# Fitting a minibinder to a Methanomethylovorans protein

A tryptophan on a helix is the landmark of this binding site, offering a broad aromatic face amid hydrophobic side chains, charged side chains and loops. It belongs to the target, a polymerase/histidinol phosphatase N-terminal domain-containing protein from Methanomethylovorans.

Target sequence: MHTIYSDGDLHPSELVTKARDIGLKAISVTDHDTVDGLGSVEHECKKMGLQFIPGIEFTTNFDPLGIEVHVLGYGFDKDDPYLQKKLEIAKKRAWKYADEMVDLLSSHGWLVDYSRLESAKGIITKHDIALAVVNRDMSTYEFHDLWLTEKSKYFIDVEKFQIEEAIDIIHKAGGKAVGAHLIRTLDQYNSLPLLADVVDHFVKCGMDGFEVFYGKSNWQQVKSMLELCRTYGLIMTGGSDYHGPGRIGRCPLGSYNVHNFKHDEEKLLKMLSGSPIPASGSIV

Starting minibinder, 68 residues: GPFSEEFTQRVMAKVEEGLEKEEDREIAAAFLLYQIEYAEEDETAEAFMEFAEEVLRDIREELAKLEQ

Predicted structure:
């Protein structure tokens, strides 16, 4: 799930209220390249009796293919000094990118309200930039596609952590690293035949698992990822279209949610870990 | 989505009946619930149930072989 601290639409309290109302027992918030919203989410979870799992979504480079890959982090210490130092670097990179992009957009006749960027929560995102264009004559998604993505001739490449570095940051903070929607990413870059090689590489870098269930999915693709995860003994997770825990998978960090079916929740939650769950029925 | 909660329960009953291992049931349930949620407006219950049975067969026969 994403908040206004990255590219989400919801304040932490609104997100937690929504999660409680649909009957979730645990949530994780995975804002892009920031943990600044996690304190507020944790506070609201305590107030509403939900379990909170710290989360982040790192935007990374995978240099062997020259592509952007997202890495989810779960269960880390959000106050870890090494993590905080690296996130300050990410904030500086985001501001440098924002300054360069605002100059470019202005040179092409766009009017950018810089005060909206300065008031942004967490880290400045491409979504924040699109929202700040006050003479925008199209949706934010259309603007994003035309000006801010790799498909645009106006694209400015932002410096990102390498995938190995993102995994290291997560691990040093005591968390688990999970590859986000890898099949969709590789398909977008016409690299889907390399799936097995990419998974092998990520495992050698220390990746702990992969997101297997996300949005609309082709069964043969999901089956391929399931086979790879079982072969390497990896964590399998599921979530919404942007990865987030409304769901708990085989390990206490991962999840999948059966919103529309009241199945035996104890059976579902046994996938959380190999460790026994206390007789009190604690659920991650 | 185009499918009722009653139909969803029928699909989940198929999962319970078609797979012996709890892990396999949980994987199938998670995947099939996603597909129900994102089903196209013109998808029929009959076609979806045939798809569901294909998924269950694949899990039972192919993925189970990878466990050691």
């Amino acid at each position: 799930m994403h908040t206004i601290y990255s590219d989400g639409d919801l304040h932490p309290s609104e997100l937690v209220t929504k999660a409680r109302d649909i009957g979730l027992k645990a949530i994780s918030v995975t804002d892009h390249d920031t943990v600044d919203g996690l304190g507020s989410v944790e506070h609201e979870c305590k107030k509403m009796g939900l379990q909170f799992i710290p989360g982040i979504e790192f935007t990374t480079n995978f240099d062997p293919l020259g592509i952007e890959v997202h890495v989810l982090g779960y269960g880390f210490d959000k106050d870890d000094p090494y993590l905080q130092k690296k996130l300050e670097i990410a904030k500086k990179r985001a501001w440098k990118y924002a300054d360069e992009m605002v100059d470019l957009l202005s040179s092409h006749g766009w009017l950018v309200d810089y005060s909206r960027l300065e008031s942004a929560k967490g880290i400045i995102t491409k979504h924040d930039i699109a929202l700040a264009v006050v003479n925008r004559d199209m949706s934010t998604y259309e603007f994003h596609d035309l000006w801010l993505t790799e498909k645009s001739k106006y694209f400015i490449d932002v410096e990102k952590f390498q995938i190995e570095e993102a995994i290291d940051i997560i691990h040093k903070a005591g968390g688990k690293a999970v590859g986000a929607h890898l099949i969709r990413t590789l398909d977008q870059y016409n690299s889907l035949p390399l799936l097995a090689d990419v998974v092998d590489h990520f495992v050698k870098c220390g990746m702990d698992g992969f997101e297997v269930f996300y949005g609309k999915s082709n069964w043969q693709q999901v089956k391929s990822m399931l086979e790879l995860c079982r072969t390497y003994g990896l964590i399998m997770t599921g979530g919404s279209d942007y990865h987030g825990p409304g769901r708990i998978g085989r390990c206490p960090l991962g999840s999948y949610n059966v919103h529309n079916f009241k199945h035996d929740e104890e059976k579902l939650l046994k996938m959380l870990s190999g460790s026994p769950i206390p007789a009190s029925g604690s659920i991650v | 989505g185009p499918f009722s909660e009653e139909f969803t329960q029928r699909v989940m009953a198929k999962v319970e009946e078609g797979l012996e291992k709890e892990e396999d049931r949980e994987i199938a349930a998670a995947f099939l619930l996603y597909q129900i949620e994102y089903a196209e407006e013109d998808e029929t219950a009959e076609a979806f149930m045939e798809f569901a049975e294909e998924v269950l067969r694949d899990i039972r026969e192919e993925l189970a072989k990878l466990e050691q």

The binder's second and third helices face the target, and both touch that tryptophan, Trp219. All structures and outcomes here are computed, with nothing measured in a lab. Each mutant is compared with the parent sequence, meaning the best design up to that point.

## 1. Q35M

Q: Does Q35M sacrifice predicted binding strength?

A: Yes, a great deal. In the parent sequence, Gln35 on the second helix only grazes the target's Gly215 and Ser217. With methionine there, the binder has no reliable placement. Methionine is similar in length but lacks the hydrogen-bonding amide, which may matter beside this loop, though such light contact hardly explains so large a loss.

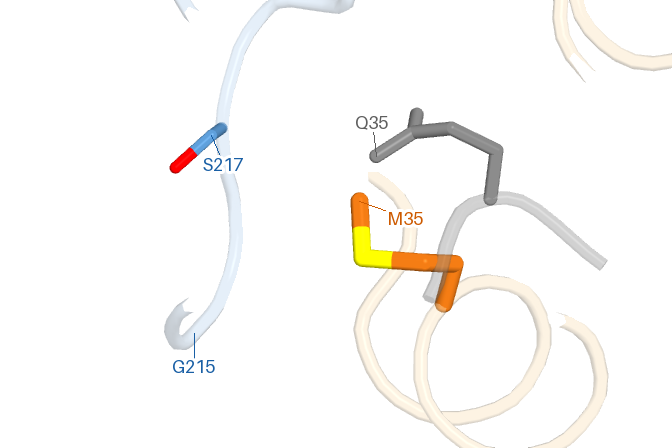
Q35M beside the target's Gly215 and Ser217, with the old side chain in gray, the new one in orange and target residues in blue. Throughout, dashed lines are the polar contacts of just the one model drawn; the text goes by what most predictions agree on, which may be fewer bonds.

## 2. E22Y+L63D

Q: In modelled binding, is E22Y+L63D an improvement or a regression over the parent sequence?

A: A large regression, and the binder's position becomes uncertain. Its Glu22, on the second helix, has no lasting target contact. Its Leu63, on the third, rests against the target's Leu226 and Glu227 and makes a backbone hydrogen bond to Arg230. Aspartate would trade hydrophobic contact for a negative charge near Glu227, a plausible cost, although either replacement could be responsible.

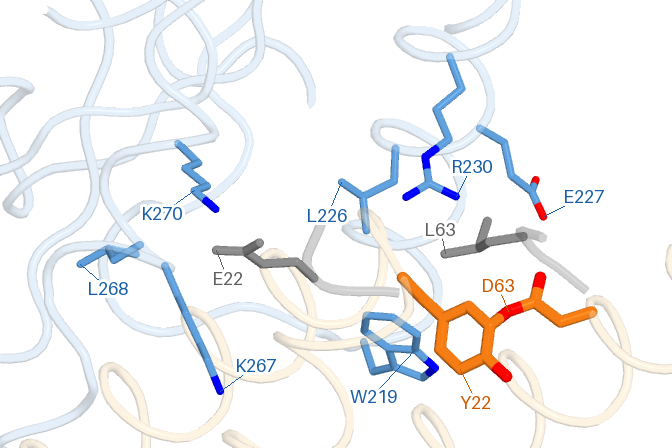
E22Y+L63D laid onto the parent's pose, with target residues including Leu226, Glu227, Arg230 and Lys267.

## 3. E16G

Q: True or false: E16G is expected to boost affinity for the target.

A: False; predicted affinity falls steeply, and no dependable bound arrangement emerges. The binder's Glu16 sits on the first helix without a consistent target partner, so contacts do not explain this. Glycine's flexibility may destabilize the helix.

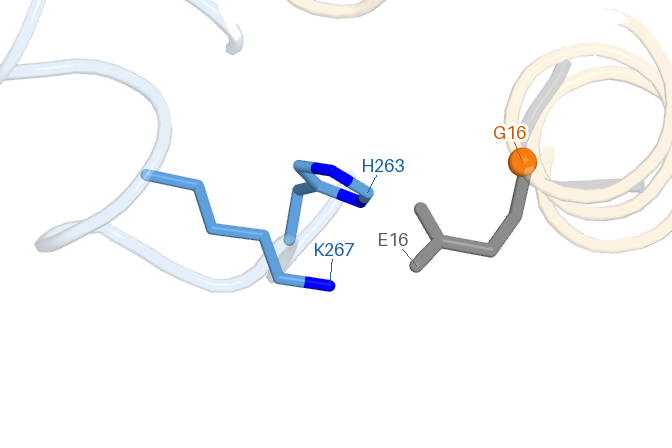
E16G overlaid on the parent's pose, with the target's His263 and Lys267.

## 4. F31I

Q: Does F31I strengthen the computed binding?

A: No, it weakens it severely. Phe31, on the binder's second helix, nestles among the target's Phe213, Trp219 and Val222. The mutant cannot be placed with confidence, perhaps because the shorter, branched isoleucine cannot span this hydrophobic patch as a flat ring does.

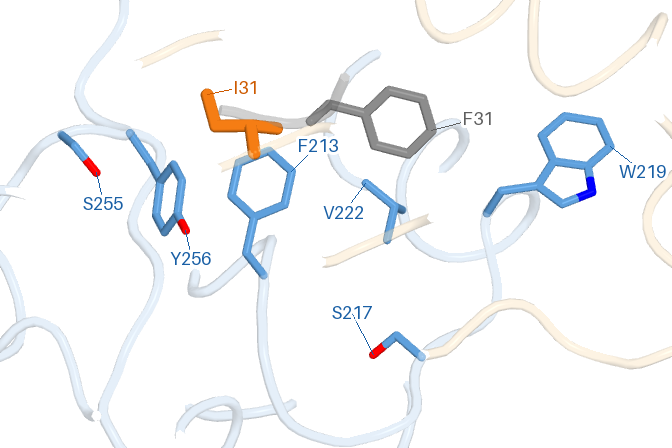
F31I among target residues including Phe213, Trp219 and Val222.

## 5. V55W

Q: Does V55W give up modelled binding strength?

A: Yes, by a wide margin. Val55, on the binder's third helix, lies against the target's Trp219. With tryptophan in its place, the complex has no well-defined arrangement. A space that suits valine probably has too little room for a double ring.

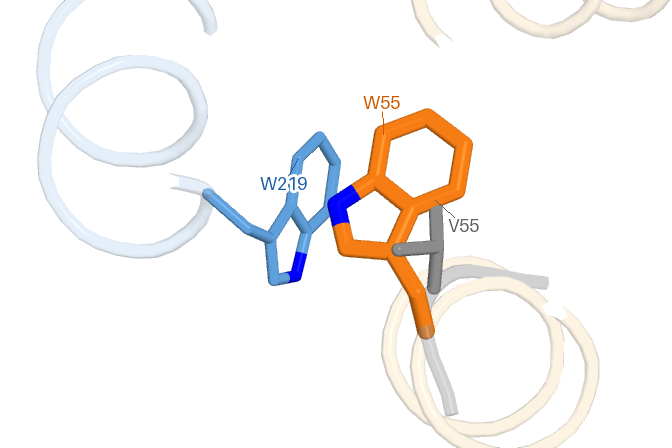
V55W laid onto the parent's pose beside the target's Trp219.

## 6. I27F

Q: For predicted binding, is I27F a step forward or a step back?

A: A large step forward, and this mutant becomes the parent sequence. Ile27, on the binder's second helix, touches the target's Leu226. Phenylalanine keeps that contact and also reaches Val212 and Phe213, suggesting that its ring fills hydrophobic space that isoleucine leaves empty. The binder shifts too, bringing its Gln35 against the target's Ser217 and taking its Ala30 off Phe213.

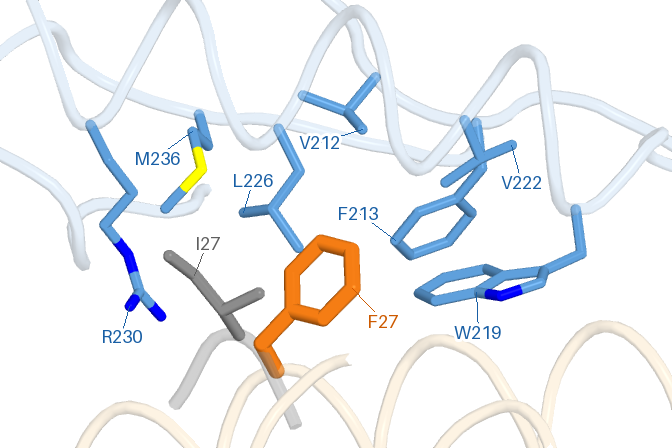
I27F with target residues including Val212, Phe213, Leu226 and Met236.

## 7. Y34S

Q: True or false: Y34S raises the binder's computed affinity.

A: True, it rises, and Y34S is carried forward. Tyr34, on the binder's second helix, contacts the target's Phe213, Tyr214, Gly215, Gly239 and Cys251. Serine touches just Phe213 and Tyr256 as the binder repositions. Broader contact is therefore not always better: a small side chain may let the whole helix settle more comfortably against these loops.

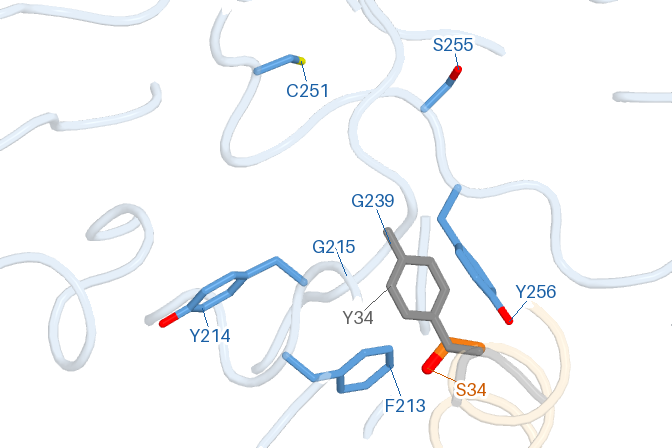
Y34S with target residues including Phe213, Gly215, Cys251 and Tyr256.

## 8. Q35A

Q: Is Q35A predicted to tighten binding?

A: No, predicted binding becomes much weaker. In the current parent sequence, Gln35 hydrogen-bonds to the target's backbone at Gly215 and Ser217. Alanine's methyl group cannot, and it touches Lys216 instead. The binder moves, gaining some hydrophobic contacts but losing those from its Phe27 to Val212 and its Phe51 to Trp219, along with the salt bridge from its Asp24 to Arg230. Together with Q35M, this suggests that the amide helps hold the binder in register.

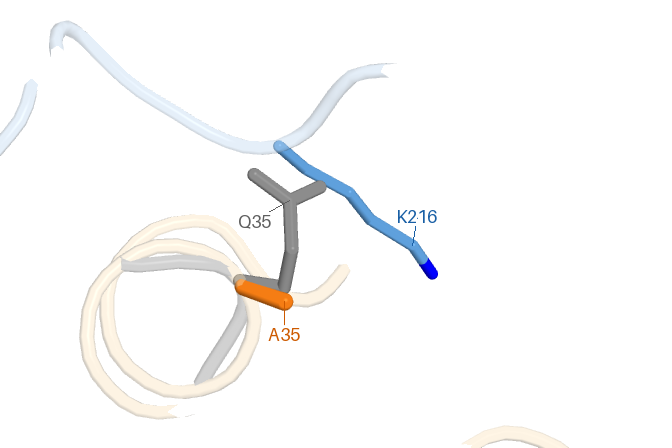
Q35A near the target's Lys216, with the parent binder laid onto the mutant's pose.

## 9. E26W+S34V

Q: Does E26W+S34V cost the binder any expected strength?

A: Yes, heavily, and no trustworthy placement remains. On the parent's second helix, Glu26 lies against the target's Lys267, and Ser34 against Phe213 and Tyr256. Tryptophan removes a negative charge beside a lysine, while valine puts a branched, nonpolar group in serine's place. Either could disturb the fit.

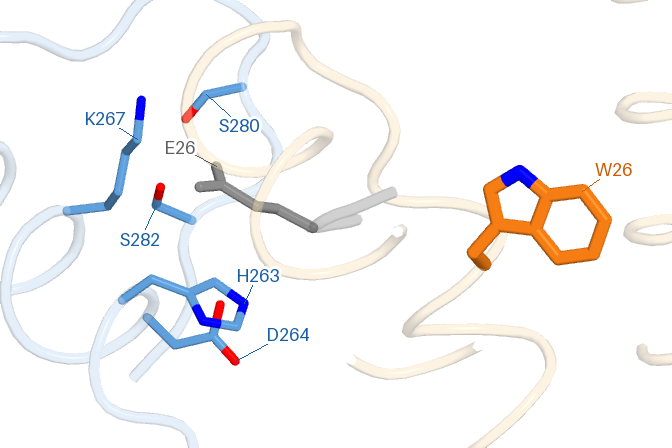
E26W overlaid on the parent's pose, with target residues including His263, Asp264 and Lys267.

## 10. S34I+V55A

Q: Is S34I+V55A an improvement or a regression in computed binding?

A: A severe regression. The binder's Ile34 keeps serine's partners and adds the target's Gly215, and its Ala55 still touches Trp219. But the binder shifts, so that its Phe51 leaves Trp219 and its Asp58 no longer presses against Lys223. Extra bulk at position 34, reduced bulk at 55, or both may unseat the third helix.

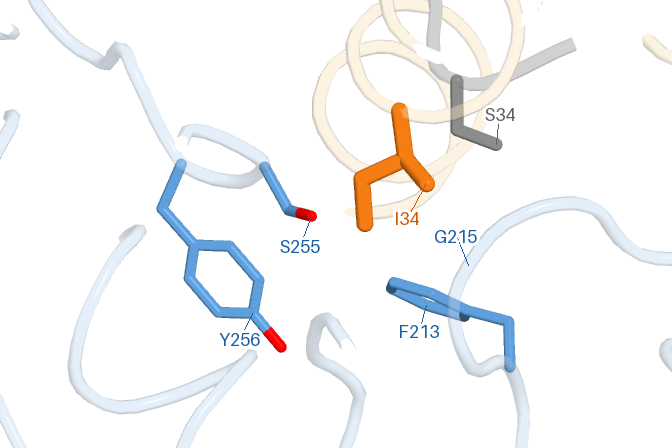
S34I with the target's Phe213, Gly215, Ser255 and Tyr256.

## 11. E62Y

Q: True or false: E62Y boosts modelled affinity.

A: False; it goes down. Glu62, on the binder's third helix, forms a salt bridge with the target's Lys223 but sits near the similarly charged Glu227. In a shifted pose, tyrosine leans on Glu227 and loses Lys223. Relief from the repulsion apparently does not make up for what is lost.

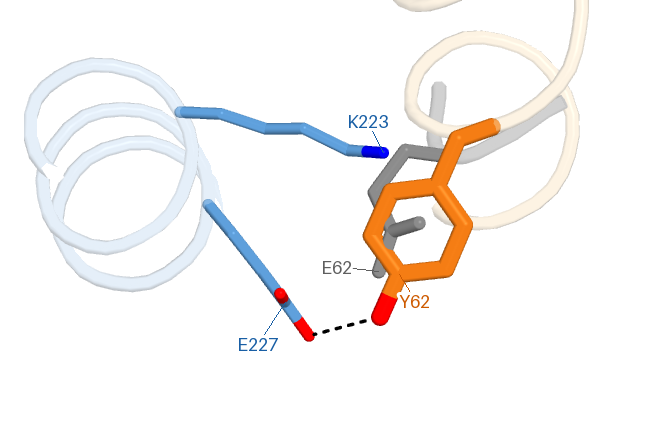
E62Y with the target's Lys223 and Glu227.

## 12. Y38I+V55I

Q: Does Y38I+V55I strengthen the binder's predicted hold on the target?

A: No, it loosens it greatly, leaving the bound position in doubt. The parent's Tyr38, on the second helix, covers the target's Gly215 and Lys216, and its Val55 meets Trp219. Isoleucine may be too short at 38 or too bulky at 55, but this mutant cannot separate the two.

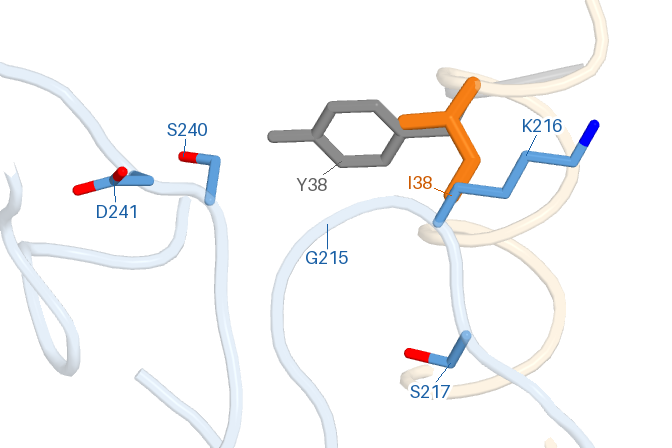
Y38I laid onto the parent's pose, with target residues including Gly215, Lys216 and Ser217.

## 13. E62I+L63T

Q: Does E62I+L63T sacrifice computed binding strength?

A: No, it improves it, and both replacements enter the parent sequence. The binder's Ile62 gives up glutamate's salt bridge and its charge repulsion, and lies against the target's Lys223, Leu226 and Glu227. Even charged side chains have hydrocarbon stems that can suit an isoleucine. Where Leu63 now only brushes the target's Arg230, threonine hydrogen-bonds to it. The binder also shifts, and its Lys65 gains a salt bridge with Glu227. Neither replacement can be credited alone.

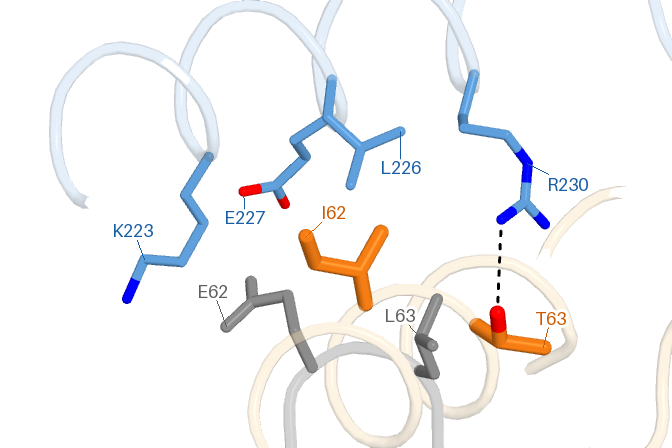
E62I+L63T with the target's Lys223, Leu226, Glu227 and Arg230.

## 14. T63R

Q: In predicted binding, is T63R better or worse than the parent sequence?

A: Neither; it performs about on par, and Thr63 stays. Arginine exchanges the hydrogen bond to the target's Arg230 for a like charge beside it. As the binder moves, its Glu23 gains a backbone hydrogen bond with Arg230, its Glu26 pairs with Lys267 and its Leu33 meets Phe261, while its Glu43 loses a salt bridge to Lys216. These changes may roughly cancel.

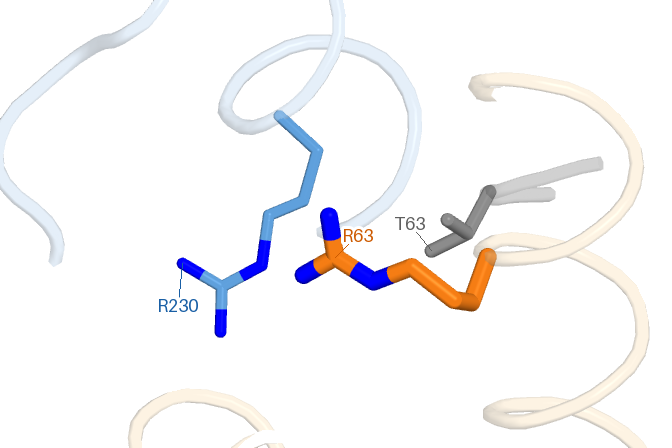
T63R beside the target's Arg230.

## What this target wants from a binder

The best design carries I27F+Y34S+E62I+L63T. It has a confidently modelled interface and is predicted to bind far better than the start.

Final sequence: GPFSEEFTQRVMAKVEEGLEKEEDREFAAAFLLSQIEYAEEDETAEAFMEFAEEVLRDIREITAKLEQ

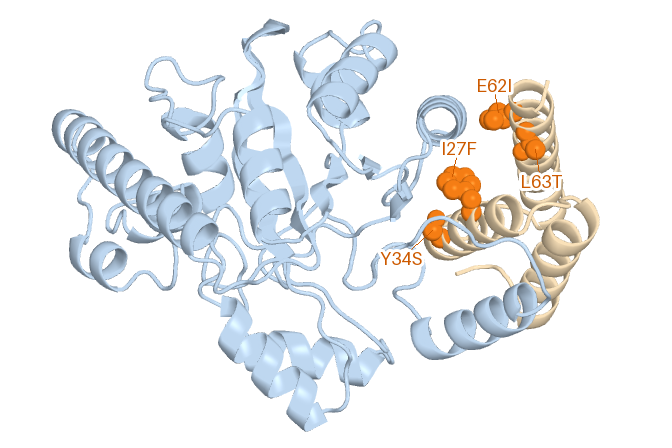
The whole final complex, with the target in pale blue, the binder in pale orange and side chains that differ from the start as orange spheres.

The predictions favor aromatic rings at binder positions 27 and 31, covering the hydrophobic patch around the target's Phe213 and Trp219. Phenylalanine far outperforms isoleucine at both. The binder's Phe51, Val55, Asp58 and Ile59 also surround Trp219, and tryptophan is one to avoid at position 55.

Along the target's loops, the predictions favor a small serine at binder position 34 and a hydrogen-bonding glutamine at 35. Tyr38 is worth keeping and branched side chains at 34 deserve caution, although the evidence for both comes from paired replacements.

Facing the target's helix from Lys223 to Arg230, the favored pair is isoleucine at binder position 62 with threonine or arginine at 63. In the best design, salt bridges from the binder's Glu23, Asp24, Asp58 and Lys65 flank that pair. The predictions argue against tyrosine at 62, against glycine at 16 even without a steady target contact there and, less certainly, against aspartate at 63.